# Side-chain swaps in a minibinder against a Gluconobacter DUF2171 protein

The surface covered by the binder was a patch of helix, strand and loop on a DUF2171 domain-containing protein from Gluconobacter. Small and aliphatic residues made up much of it, interspersed with polar and charged ones.

The target sequence, which may represent one domain of the protein, was: MSDLTNIKKGSEIIGADGVHIGYVAKIEKHRIQISQDDLKASPRRYISVGLIADIENGTVRLSANADVAITLED

The starting design was a helical minibinder of 94 residues: HEEEPLTEEEIEREIERIIRRLRRRNIENPELLEEFLRDLVRLAREYRNGEGGMSEREFERRIEQLRRDFERNANPKQKAFAEVFIHLAKRLAQ

All structures and changes in binding described here were computed, and none has been checked by experiment. Each round made one swap in the best design so far, called the reference, and the variant was compared with it. The first reference was the starting design, which the models could not place on the target with confidence.

## Helix 4 of the binder

Round 1 changed binder His87 to Tyr, and the variant's affinity for the target was estimated to be close to that of the reference. Neither design had a dependable position on the target, so no contacts could be assigned to either ring. The comparison therefore said little about what this position needed, and the swap was not kept.

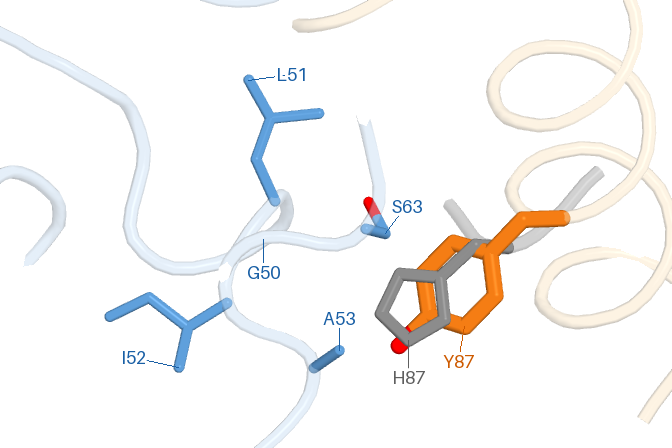
His87 to Tyr near target Gly50, Ile52, Ala53 and Ser63, with the old side chain in gray, the new one in orange and target residues in blue. The close-ups each come from a single predicted structure, whose polar contacts are dashed; the text counts only contacts that most of the models share.

In round 2, the predicted consequence of changing His87 to Arg was a loss in complex formation. The swap replaced a compact ring with a long, flexible, positively charged side chain. The binder's placement remained uncertain, leaving no contacts to account for the loss, and His87 stayed.

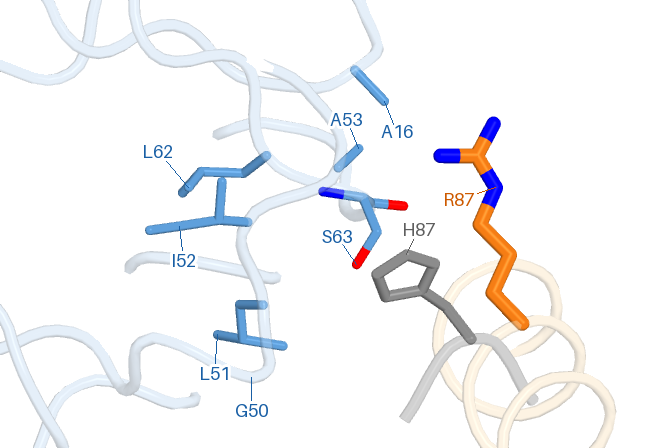
His87 to Arg, shown with target Ala16, Gly50, Ile52, Ala53 and Ser63.

Round 3 assessed Val84 to Asp, and the binder was predicted to underperform the reference. Again there was no reliable complex to inspect. Aspartate is costly to remove from water and is a poor helix former, and either property may have counted against it here. Valine was retained.

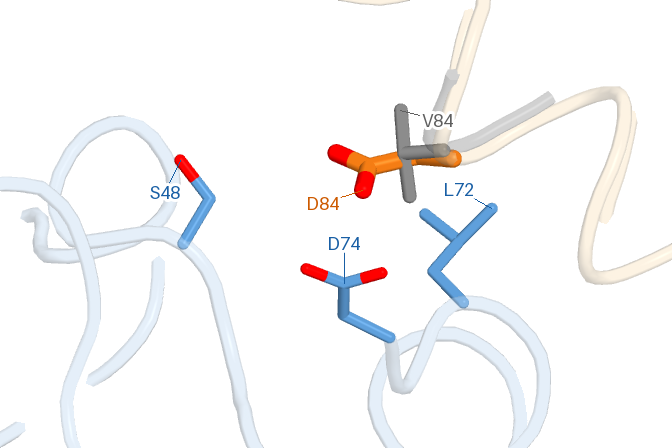
Val84 to Asp near target Ser48, Leu72 and Asp74, with the old binder laid onto the new pose.

Round 4 changed Leu88 to Asp, and affinity was estimated to be lower than that of the reference. This variant also lacked a settled binding mode. Positions 84 and 88 lie about one turn apart on the same side of helix 4, so the two aspartate results together suggested that this face tolerated negative charge poorly. The starting design remained the reference.

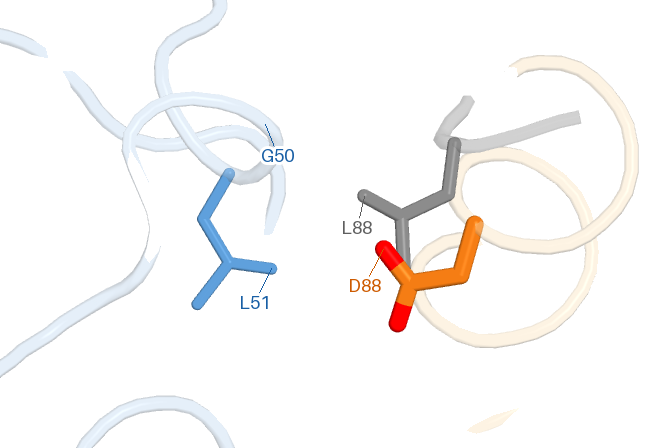
Leu88 to Asp, shown with target Gly50 and Leu51.

In round 5, Arg91 to Tyr gave a predicted gain in complex formation. The binder now took up a defined position, with Tyr91 resting against Val49 and Gly50 in a helical segment of the target. Glycine has no side chain and leaves the backbone exposed, so a flat ring can lie close to it while also touching the neighboring valine. That fit probably helped to settle the complex, and the variant became the reference.

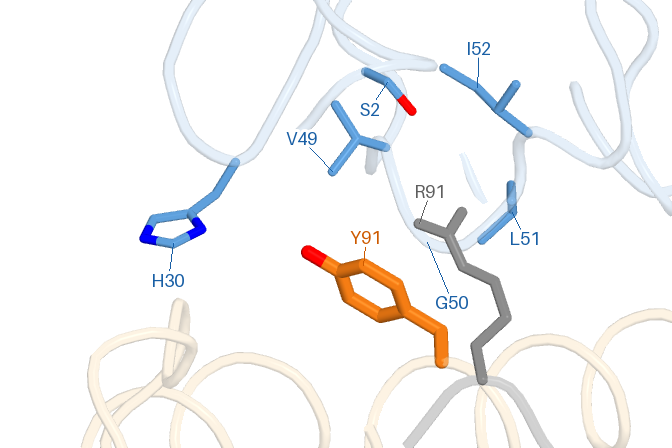
Arg91 to Tyr, shown with target His30, Val49, Gly50 and Leu51.

## The N-terminal loop and the face of helix 4

Round 6 assessed Leu6 to Phe in the binder's N-terminal loop, and the variant was predicted to outperform the reference by a wide margin. Both side chains lay against target His30, although phenylalanine offered the histidine ring a broader, flatter partner.

The interface also shifted elsewhere. Binder Leu88 came into contact with target Leu51, and binder Tyr91 formed a hydrogen bond to His30. Binder Arg17 lost its salt bridge with target Asp74, and binder His87 lost its hydrogen bond to the backbone of target Ile52. The large gain may thus have reflected a reseating of the binder as well as the new ring. Phe6 was carried forward.

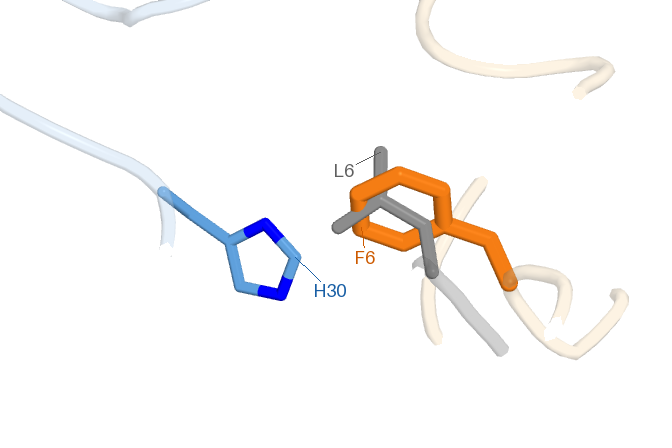
Leu6 to Phe beside target His30.

Round 7 returned to His87 to Tyr, now alongside Phe6 and Tyr91, and affinity was estimated to be higher than that of the reference. Histidine and tyrosine both touched target Ala53 and Ser63, so no new partner explained the gain. The larger ring may have covered these small residues more fully. The same swap had made no clear difference in round 1, which suggested that its value depended on the rest of the binder holding helix 4 in place. Tyr87 was kept.

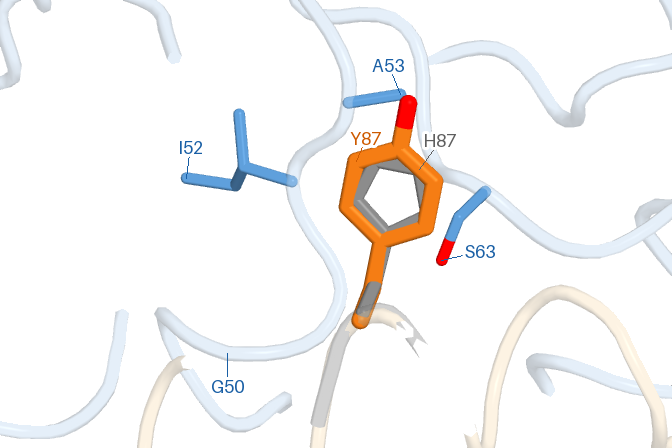
His87 to Tyr, shown with target Gly50, Ile52, Ala53 and Ser63.

In round 8, the modeled effect of Val84 to Pro on complex formation was a gain. Valine had touched target Leu51, Ser63, Ala64 and Leu72, whereas proline kept Ser63 and Ala64 and gave up the leucines. The contacts alone did not explain why this was better.

Proline often disrupts a helix, but its compact, rigid ring may have suited the close approach to this target loop or altered the local shape of helix 4. Like valine, and unlike the aspartate of round 3, it is nonpolar. The Pro84 variant became the reference.

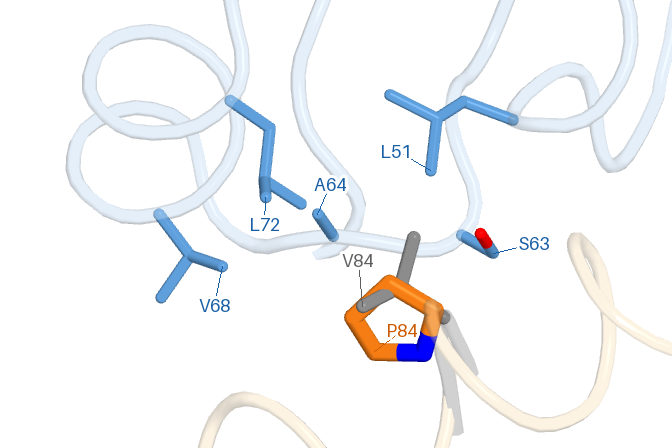
Val84 to Pro, shown with target Leu51, Ser63, Ala64, Val68 and Leu72.

## Around target Lys29 and His30

Round 9 assessed Glu3 to Lys, and the binder was predicted to perform like the reference. Glu3 had only grazed target Lys29, and lysine made no lasting contact with the target. Elsewhere, binder Arg25 gained a hydrogen bond to the backbone of target Thr71, while binder Arg21 stopped resting on target Leu72. Tolerance of a full charge reversal suggested that position 3 contributed little. The swap was not adopted.

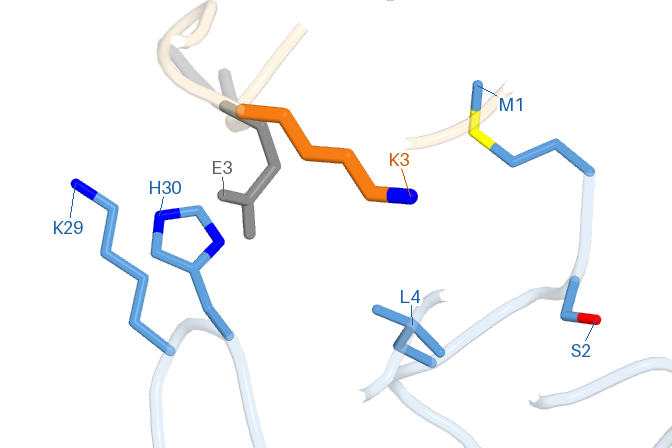
Glu3 to Lys near target Met1, Ser2, Lys29 and His30.

Round 10 changed Tyr91 to Ser, and affinity was estimated to be lower than that of the reference. Serine still touched target Gly50 but lost both the contact with Val49 and the hydrogen bond to His30. Although it retained a hydroxyl group, it was evidently too short to put that group where tyrosine had held it, and it had no ring to cover the surface. Tyr91 stayed.

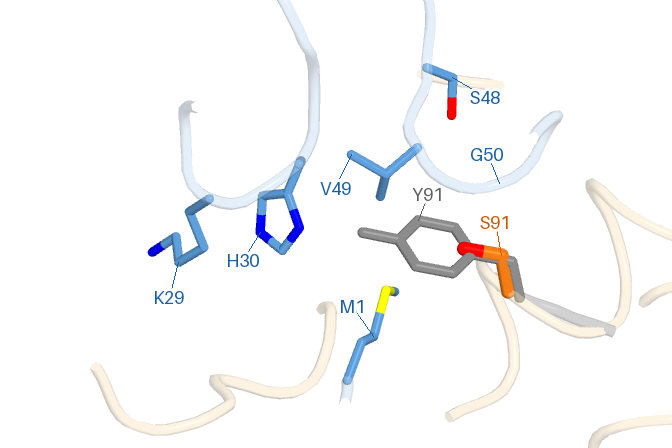
Tyr91 to Ser, shown with target His30, Ser48, Val49 and Gly50.

In round 11, Phe6 to Tyr made no clear difference to predicted complex formation. Tyrosine preserved the packing against target His30 and added a hydrogen bond to it. As in round 9, binder Arg25 gained a bond to the Thr71 backbone and binder Arg21 lost its packing against Leu72. An exposed hydrogen bond often yields little because it replaces bonds to water, and the shared aromatic ring appeared to be what mattered. Phe6 was retained.

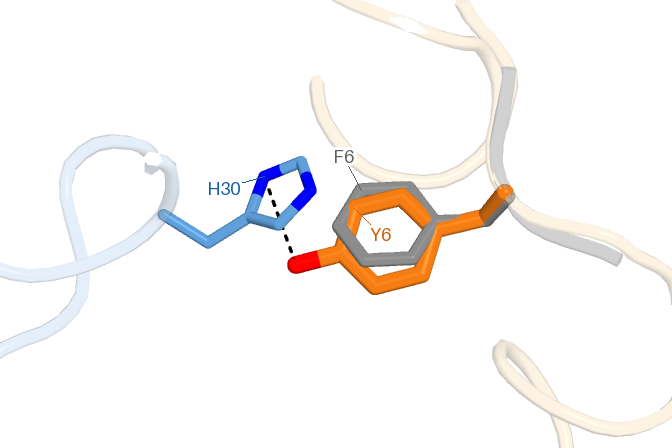
Phe6 to Tyr beside target His30.

## Helix 1 and binder positions 83 and 91

Round 12 assessed Ile18 to Ser in helix 1, and the binder was predicted to underperform the reference severely. Ile18 had made only marginal contact with target Leu72, yet without it the binder could no longer be placed reliably. So slight a contact seemed unlikely to explain the loss. Isoleucine may instead have supported the binder's own hydrophobic packing, a role that a small polar residue could not fill. The swap was discarded.

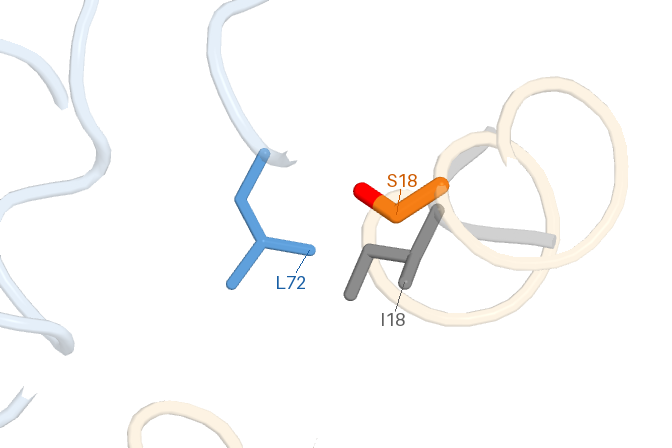
Ile18 to Ser near target Leu72, with the variant laid onto the earlier design's pose.

Round 13 changed Glu83 to Phe in helix 4, and affinity was estimated to be far lower than that of the reference. Both residues merely brushed target Ser63, so the contacts offered no explanation. One possibility was that a bulky, rigid hydrophobic group was poorly accommodated at the edge of the interface, where it found almost no target surface to cover. Glu83 stayed.

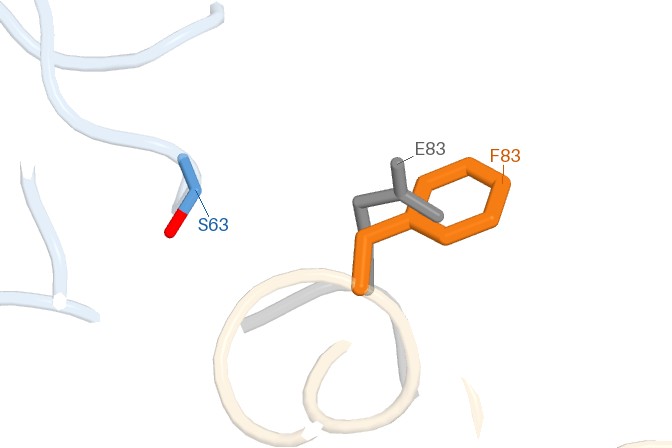
Glu83 to Phe beside target Ser63.

In round 14, Arg25 to Lys left predicted complex formation essentially unchanged. Arginine had lain against target Thr71 and hydrogen bonded to the backbone of Ile70, while lysine kept only the Thr71 contact. That hydrogen bond therefore appeared dispensable when a long, positively charged side chain remained. The reference kept Arg25.

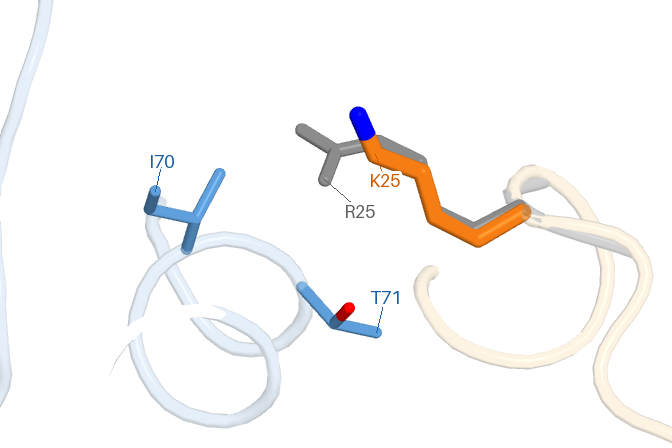
Arg25 to Lys, shown with target Ile70 and Thr71.

Round 15 assessed Tyr91 to Thr, and the binder was predicted to fall far short of the reference. Like serine, threonine touched target Gly50 but reached neither Val49 nor His30. Binder Arg17 also moved away from the like-charged target Arg31, but any relief of repulsion did not make up the loss. The contacts did not show why the drop was larger than with serine, although threonine's branching near the backbone can be awkward in a helix. Tyr91 was again retained.

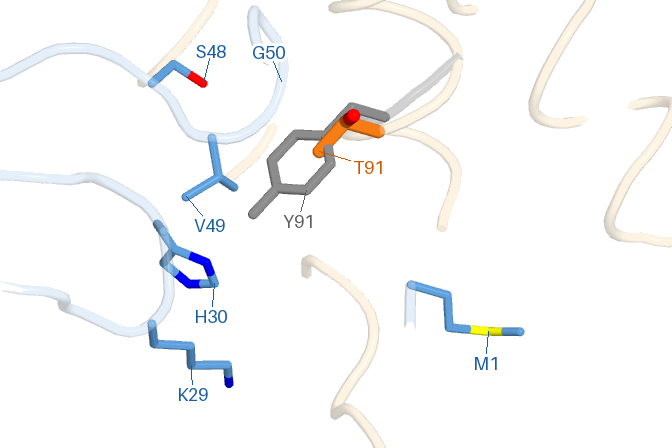
Tyr91 to Thr, shown with target His30, Ser48, Val49 and Gly50.

Round 16 changed Glu83 to Lys, and affinity was estimated to be close to that of the reference. Lysine lay more fully against target Ser63, and binder Glu4 formed a salt bridge with target Lys29, without a net predicted benefit. Read alongside round 13, this suggested that position 83 accepted a flexible polar side chain of either charge much more readily than an aromatic ring. The swap was not kept.

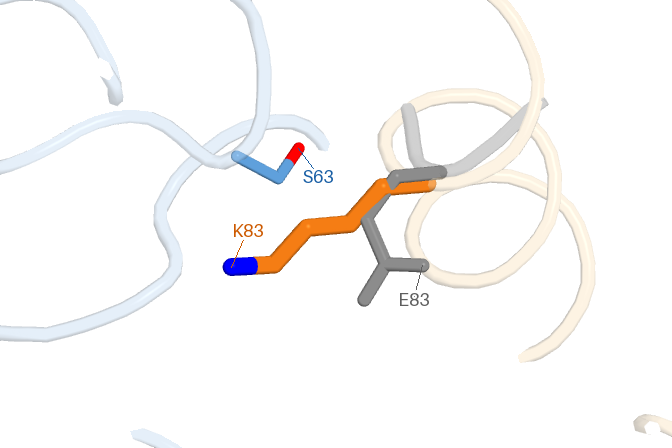
Glu83 to Lys beside target Ser63.

## The assembled interface

The best design overall was the reference established in round 8, carrying Leu6 to Phe, Val84 to Pro, His87 to Tyr and Arg91 to Tyr. It was predicted to bind far better than the starting design, and its interface was modeled with confidence.

Its sequence was: HEEEPFTEEEIEREIERIIRRLRRRNIENPELLEEFLRDLVRLAREYRNGEGGMSEREFERRIEQLRRDFERNANPKQKAFAEPFIYLAKYLAQ

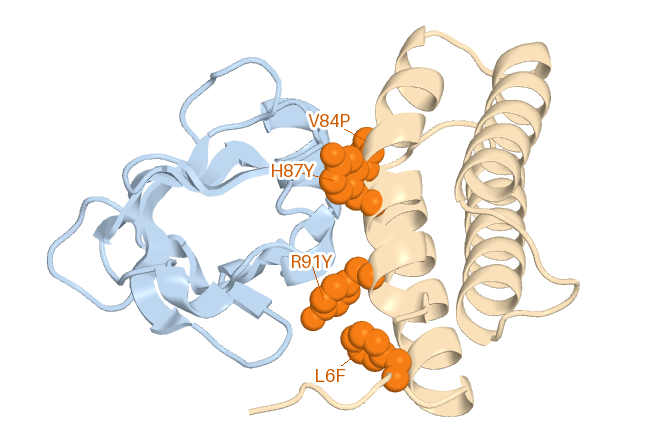
The whole final complex, with the target in pale blue, the binder in pale orange and the side chains that differ from the start as orange spheres.

## What the target wants from a binder

The predictions favored a largely nonpolar face on helix 4, with aromatic rings over the target's small residues. Binder Tyr91 covered Val49 and Gly50 while hydrogen bonding to His30, Tyr87 lay over Ala53 and Ser63, and Leu88 met Gly50 and Leu51. Proline was preferred at position 84, against Ser63 and Ala64. In the N-terminal loop, either Phe or Tyr at position 6 suited target His30.

The remaining contacts centered on the target's C-terminal stretch. Binder Phe81 touched Val68, Thr71 and Leu72, Phe85 touched Leu72, and Ile27 touched Thr71. Binder Arg17 and Arg21 both formed salt bridges with Asp74 in the final model, and Arg21 also bonded to the backbone of Leu72 and Glu73. None of these binder positions was varied, so their importance was inferred from structure alone. Nearby, position 25 accepted Arg or Lys.

The predictions argued against short side chains at binder position 91, against replacing the hydrophobic Ile18 with serine, and against phenylalanine at position 83. Aspartate at 84 or 88 and arginine at 87 were also disfavored, though only in the poorly placed starting design. Overall, the models rewarded well-fitted rings and nonpolar packing more than added hydrogen bonds or salt bridges at the periphery.